The binder covered a mostly helical surface on the MPN domain of UPF0758 protein ABO_0214 from Alcanivorax borkumensis, where nonpolar side chains lay among arginines and glutamates.

Target sequence: PLDNPDKAGQLLTAQLRGLPFEVFACLFLDNKHRLIAFEKLFQGTIDAAAVYPREVVRRAMEHNAAAVILAHNHPSGVAEPSQSDHAITRRLVEALGLVEVRVLDHLVIGDGGWVSLASRGAV

Starting design, a three-helix minibinder of 73 residues: NAFEEIRDKILSKADPSVAEELESALARLYRLLFVEDGDGLSEEELEEEFEEAAEVLFEFYKRREERRLEEQQ

Predicted starting complex, target first:
Amino acid sequence: PLDNPDKAGQLLTAQLRGLPFEVFACLFLDNKHRLIAFEKLFQGTIDAAAVYPREVVRRAMEHNAAAVILAHNHPSGVAEPSQSDHAITRRLVEALGLVEVRVLDHLVIGDGGWVSLASRGAV
Amino acid sequence: NAFEEIRDKILSKADPSVAEELESALARLYRLLFVEDGDGLSEEELEEEFEEAAEVLFEFYKRREERRLEEQQ
């Protein structure tokens, strides 16, 4: 189970850091926060237009997820969240909430570590 | 499935004055999430349709929460 916040960060860093383009990914979790699936859902340019909340909700329902952890990388290596990152996070929290799927965090992955939007009150 | 349970819960609690609008939005969301393949619509158009239907539910929940908070004053 992903019962330690740092476990998710370590897993996602191993998967997403160093990539030459932006990837938006999700960890789909059951009601005990055990990992059901990890999916890289969108790649290329990550912004509000490129990430589709409908598709994230569809995948969450397909996996029968109770919760998700959102993630994406910045190819620059800088993990600081942008305004666009905050906006898409709010949209996803709202959309997933309609189907009772909790967003536990959104991690922005850089070269030296990650930034948790939940730790900043954004989730 | 879990969506059908959420739908039934929402409709069972809906004021008759908004029940038809909610039922229509829930049916559209069901199609967009489980049935629609998007034939004839772009990803952006499907997202727009999803957002429109989702907004009806969001406003329903928002009004219920506002009423609940007012009753706790």
């Amino acid at each position: 189970p992903l019962d330690n916040p740092d476990k998710a960060g370590q897993l996602l860093t191993a998967q997403l850091r160093g990539l030459p383009f932006e990837v938006f990914a999700c960890l789909f979790l059951d009601n005990k926060h055990r990992l059901i699936a990890f999916e890289k859902l969108f790649q290329g340019t990550i912004d509000a237009a490129a990430v589709y909340p409908r598709e994230v909700v569809r995948r969450a329902m397909e996996h029968n997820a109770a919760a998700v952890i959102l993630a994406h990388n910045h190819p620059s290596g800088v993990a600081e969240p942008s305004q666009s990152d905050h906006a898409i996070t709010r949209r996803l929290v709202e959309a997933l909430g309609l189907v009772e799927v909790r967003v536990l965090d959104h991690l922005v992955i850089g070269d030296g570590g990650w930034v948790s939007l939940a730790s900043r009150g954004a989730v | 499935n879990a969506f059908e349970e959420i739908r039934d819960k929402i409709l069972s609690k809906a004021d008759p004055s908004v029940a038809e609008e909610l039922e229509s939005a829930l049916a559209r969301l069901y199609r967009l999430l489980f049935v629609e393949d998007g034939d004839g619509l772009s990803e952006e158009e499907l997202e727009e349709e999803f957002e429109e239907a989702a907004e009806v539910l969001f406003e329903f929940y928002k009004r219920r929460e506002e009423r609940r908070l007012e009753e706790q004053q």

All structures and effects on binding were computed, not measured. Each candidate carried one or more swaps and was compared with the parent sequence, the best design up to that point.

## Candidate 1: F58L

F58L, in binder helix 3, raised predicted affinity and was carried forward. The phenylalanine had rested against target E94, whereas the leucine met target L98. Pairing two aliphatic side chains may have suited this site better than holding a ring against a glutamate.

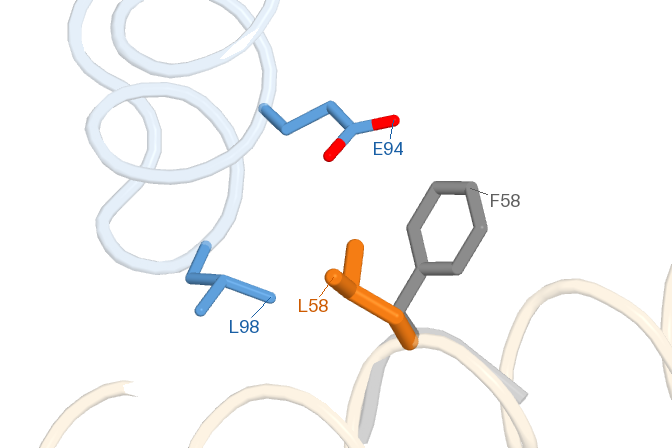
F58L near target E94 and L98, with the old side chain gray, the new one orange and target residues blue. In every panel, a dashed line is a polar contact in that particular model; the text goes by what most predictions agree on, which may be fewer bonds.

## Candidate 2: L32A

L32A, in helix 2, left predicted affinity about the same and was not kept. The hydrogen bond to target R54 came from the backbone and survived, suggesting that the leucine side chain mattered little. Helix 1 gained contacts with target M61 and N64, while binder I6 left target E100.

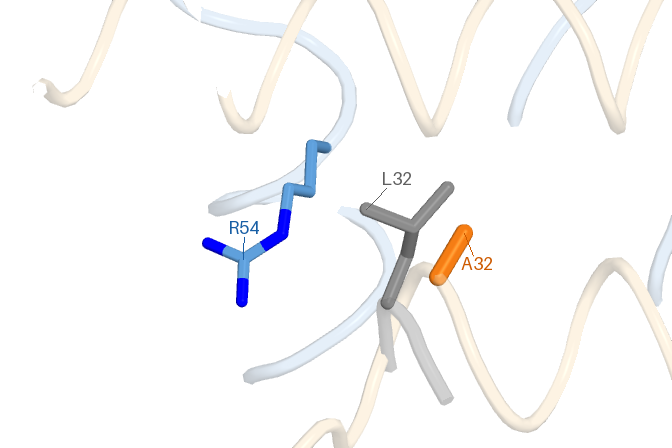
L32A beside target R54.

## Candidate 3: I6N

With I6N in helix 1, predicted affinity was much lower. Isoleucine had packed against target V99 and E100; asparagine touched target M61 and hydrogen-bonded to the V99 backbone. Binder F3 also lost V99, although binder I10 and K13 gained contacts nearby. The new interactions apparently could not replace the original nonpolar packing.

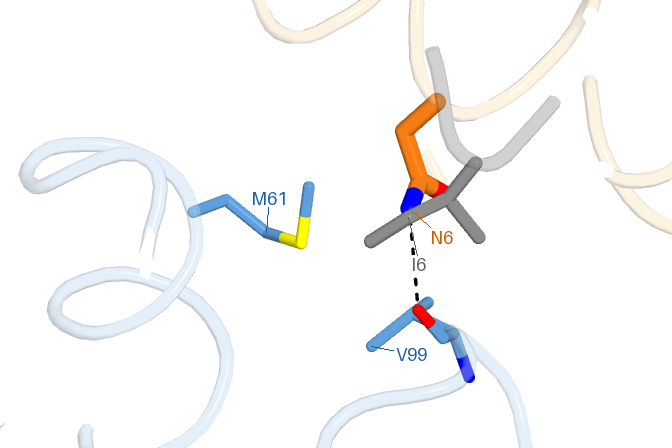
I6N with target M61 and V99, the old binder overlaid on the new pose.

## Candidate 4: F34W

The helix 2 swap F34W lowered predicted affinity sharply. Both rings contacted target M61, so the local contacts offered little explanation. Elsewhere, binder E47 lost its salt bridge to target R91 and settled against target R54, perhaps because the larger indole altered how the binder sat.

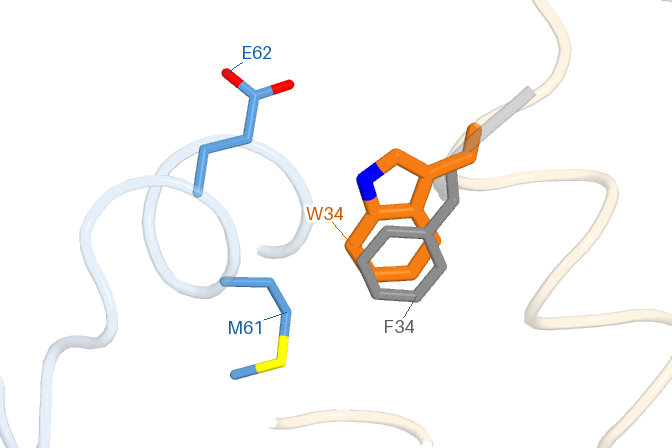
F34W with target M61 and E62.

## Candidate 5: K9N, L32D and L57E

Combining K9N, L32D and L57E, one in each helix, gave much lower predicted affinity. The binder could not be placed reliably. In the parent sequence, K9 had paired with target E100, the L32 backbone had bonded to target R54, and L57 had touched target L98. A charge beside that leucine was plausibly costly, but no swap was isolated.

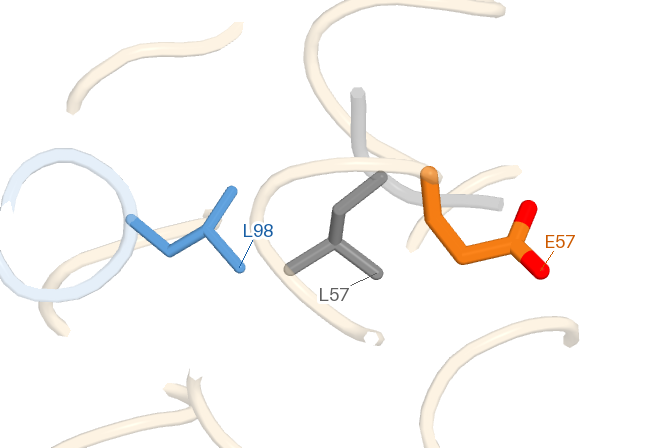
L57E near target L98, the variant overlaid on the parent's pose.

## Candidate 6: L57F

Predicted affinity fell steeply with L57F in helix 3. Leucine had sat against target L98, but phenylalanine only grazed it. Binder Y61 lost L98 as well, and binder E47 lost its salt bridge to target R91. The rigid ring probably fitted poorly where a smaller aliphatic group had packed.

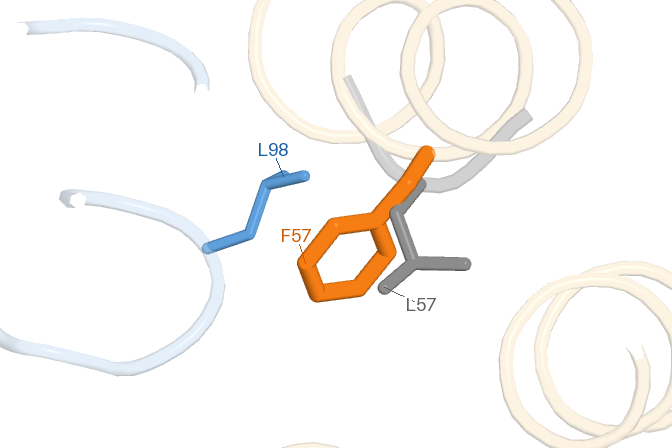
L57F beside target L98.

## Candidate 7: A2R, E47Q and L58N

Together, A2R in helix 1 and E47Q and L58N in helix 3 gave higher predicted affinity, and this candidate became the parent sequence. Where alanine had no steady partner, R2 hydrogen-bonded to target N64 and the backbone of target A65. Binder Q47 gave up the salt bridge to target R91 but retained packing with target Y52 and P53 and a hydrogen bond to the target R54 backbone.

Position 58 exchanged target L98 for packing and a hydrogen bond with target E94. The added polar contacts may have outweighed the lost ion pair, although the contributions of the swaps could not be separated.

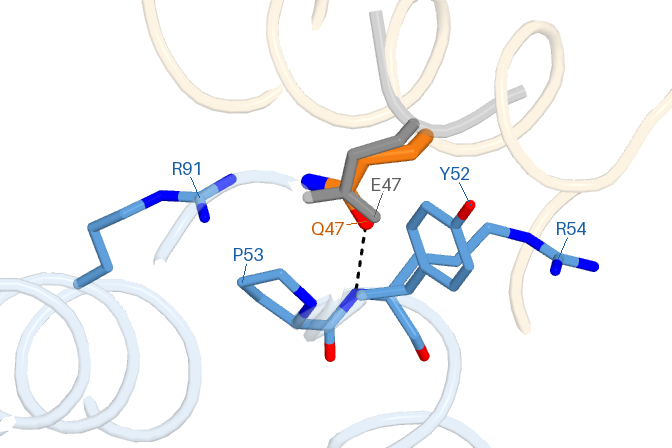
E47Q among target Y52, P53, R54 and R91.

## Candidate 8: R2K, F34W and L57F

R2K, F34W and L57F, spanning all three helices, made predicted affinity much lower. Lysine lay against target M61 without arginine's hydrogen bonds to target N64 and A65. Binder W34 lost M61, and binder F57 scarcely reached target L98. Both aromatic swaps had already been costly alone, so the effect of lysine remained uncertain.

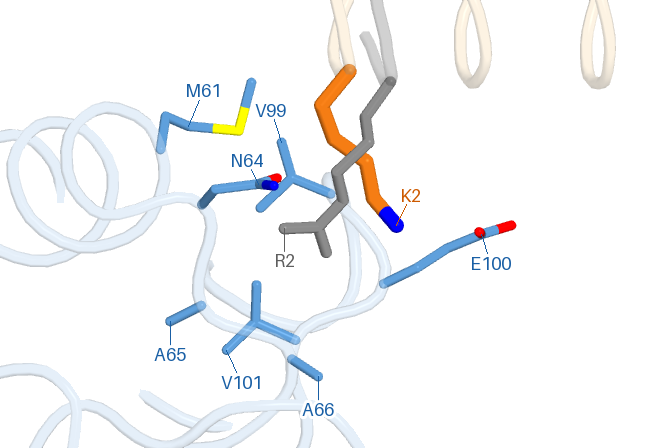
R2K with target residues including M61, N64 and A65.

## Candidate 9: I6L, L33Q and A54I

A large drop in predicted affinity followed I6L, L33Q and A54I, in helices 1, 2 and 3 respectively. The binder shifted, and its residue 33 moved from target V57 and R58 to Y52 and R54. Binder L6 and I54 had no stable partners, and binder F3 left target V99. Weaker helix 1 packing may have contributed, as with I6N.

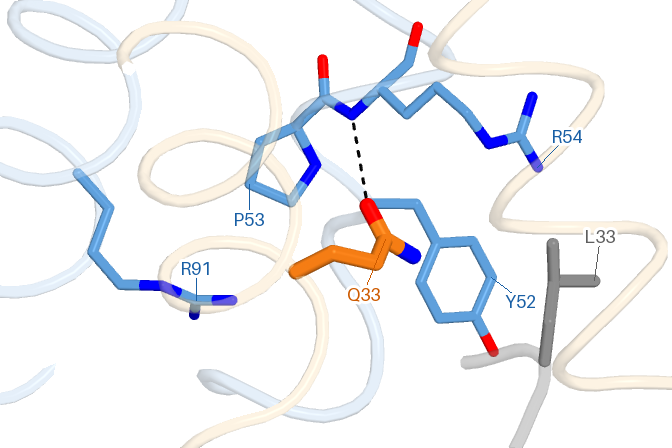
L33Q with target Y52, P53, R54 and R91, the old binder overlaid on the new pose.

## Candidate 10: L33D

Predicted affinity was essentially unchanged by L33D in helix 2, and the parent sequence stood. Packing against target V57 and R58 gave way to a salt bridge with target R54 and a hydrogen bond to its backbone. These may have compensated, but the binder adopted a different pose, so aspartate was no direct substitute for leucine.

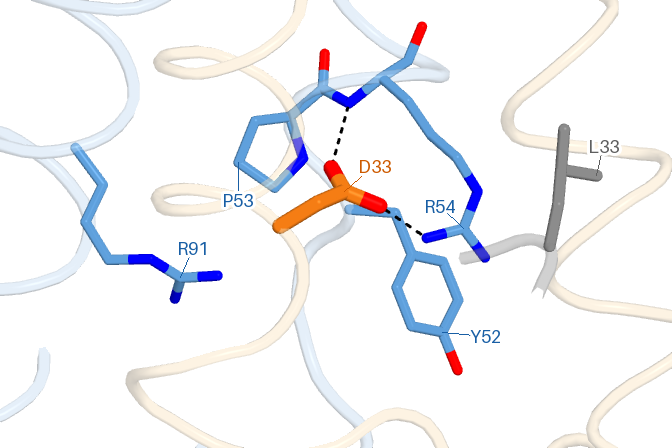
L33D with target Y52, P53, R54 and R91, the old binder overlaid on the new pose.

## Candidate 11: E43D

E43D, in helix 3, made no appreciable difference to predicted affinity and was set aside. The shorter acid still touched target Y52 but neither paired with target R54 nor approached target E55. Losing an attraction and a repulsion together may have evened out.

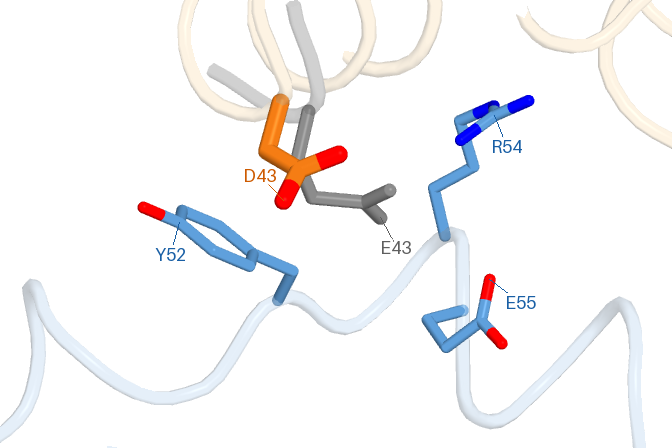
E43D with target Y52, R54 and E55.

## Candidate 12: E44T

With E44T in helix 3, predicted affinity held level, and the parent sequence was retained. Threonine lost glutamate's packing against target Y52 but still hydrogen-bonded to it, suggesting that a small polar group sufficed.

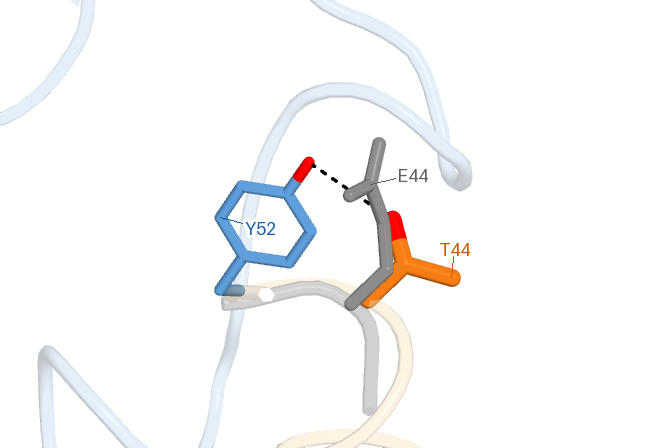
E44T beside target Y52.

## Candidate 13: L57V

The helix 3 swap L57V gave similar predicted affinity and was not adopted. Valine preserved the contact with target L98. Considered alongside L57F, this implied that the site accepted a smaller aliphatic group more readily than a ring.

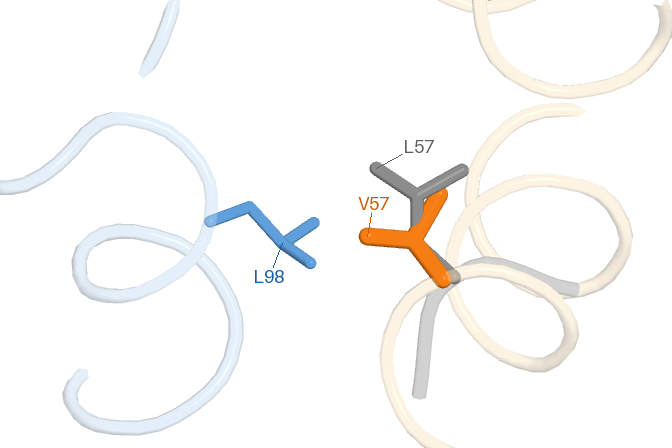
L57V beside target L98.

## Candidate 14: E43W

E43W, in helix 3, yielded far lower predicted affinity. Glutamate had engaged target Y52 and R54, whereas tryptophan found no lasting contact and the binder docked differently. Since E43D had lost the salt bridge without penalty, bulk or loss of the Y52 contact seemed the likelier cause.

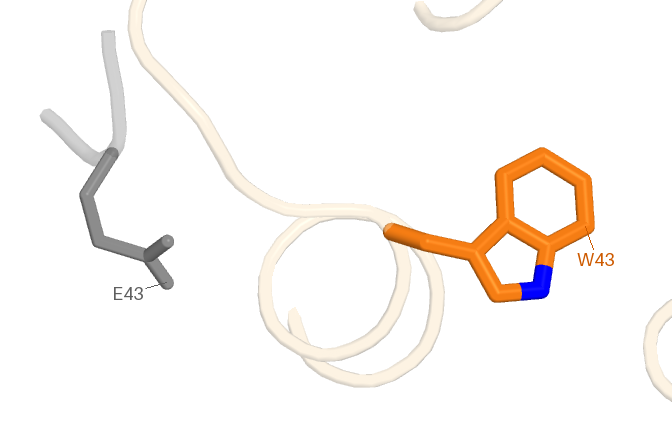
E43W, with the old binder overlaid on the new pose.

## Candidate 15: E51W

Predicted affinity was lower with E51W in helix 3. Tryptophan spread over target P53, E94 and A95, replacing a salt bridge to target R91. The broader packing apparently did not repay the loss of charge pairing.

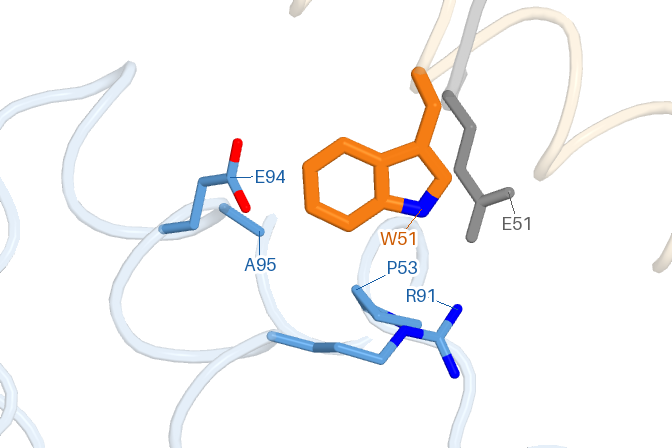
E51W with target P53, R91, E94 and A95.

## Candidate 16: E43K, L46R and A54F

The helix 3 swaps E43K, L46R and A54F greatly lowered predicted affinity. Binder K43 kept target Y52 but lost the salt bridge to target R54, and binder R46 placed a positive charge beside that arginine. Binder F54 covered target E94, A95 and L98, where alanine had only brushed L98. Repulsion was a plausible cause, though crowding by the ring could not be excluded.

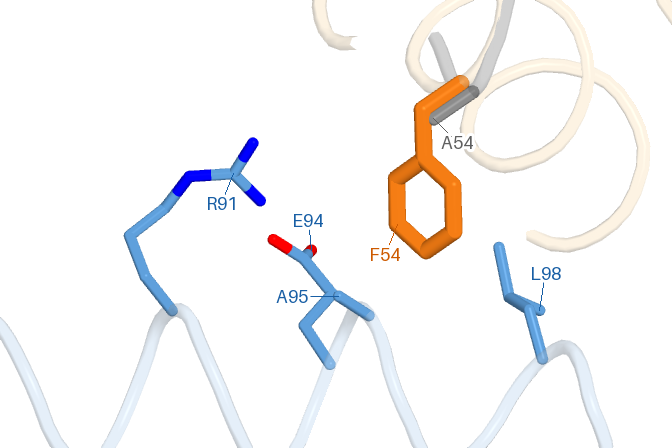
A54F with target R91, E94, A95 and L98.

## Candidate 17: F50Q, E51Y and A54L

F50Q, E51Y and A54L, all in helix 3, left predicted affinity far lower. No dependable pose emerged. Binder F50 had lain against target R54, V57 and A95, and binder E51 had paired with target R91. Removing both the ring and the charge while enlarging binder residue 54 may have undermined the interface.

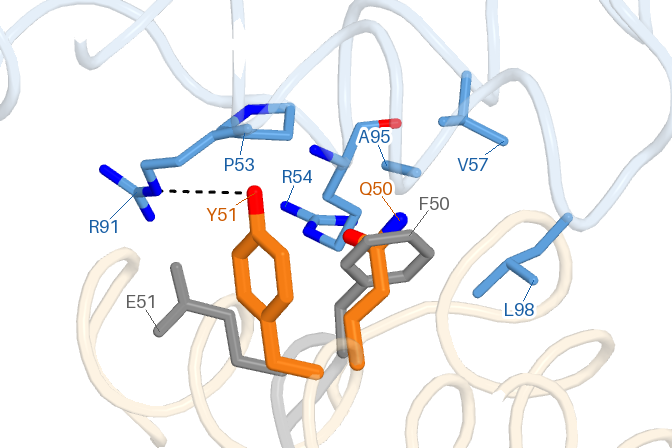
F50Q and E51Y with target P53, R54, V57, R91, A95 and L98.

## Candidate 18: L46D

L46D, in helix 3, produced comparable predicted affinity and was not carried forward. Aspartate stayed against target R54 and added a salt bridge to it, a gain possibly offset by the cost of stripping water from the charges.

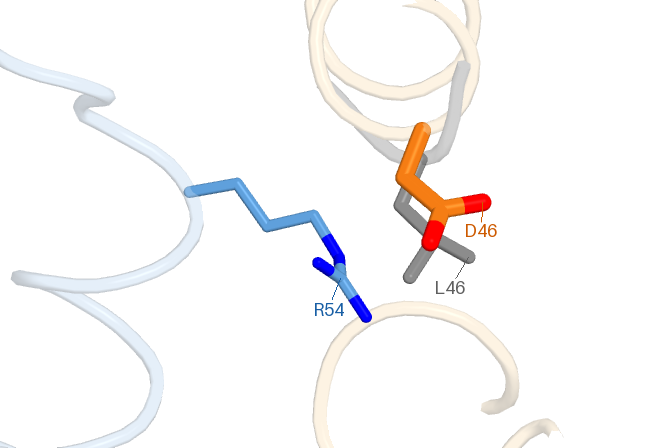
L46D beside target R54.

## Overall design and target preferences

Candidate 7 was the best design, with higher predicted affinity than the start. It carried A2R, E47Q and F58N, the last reached by way of leucine.

Final sequence: NRFEEIRDKILSKADPSVAEELESALARLYRLLFVEDGDGLSEEELQEEFEEAAEVLNEFYKRREERRLEEQQ

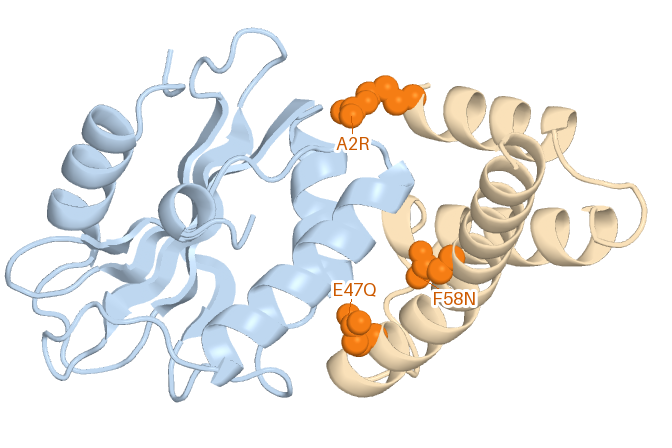
The final complex, with the target pale blue, the binder pale orange and side chains that differ from the start as orange spheres.

The predictions favored closely fitted nonpolar packing: binder F3 and I6 against target V99, phenylalanine at binder position 34 against target M61, and leucine or valine at position 57, with binder Y61, against target L98. Binder F50 bridged target V57 and A95, although it was never changed alone.

Around this core, they favored binder R2, Q47 and N58 as a set, hydrogen-bonding to target N64 and A65, the R54 backbone and E94, respectively. They also favored an acid at binder position 43 near target Y52, and glutamate at 51 opposite target R91. Binder positions 32, 44 and 46 tolerated the swaps tried singly, as did 33 with a change of pose. The modelled results argued against asparagine at 6, phenylalanine at 57 and tryptophan at 34, 43 or 51, and, less certainly, against positive charge near target R54.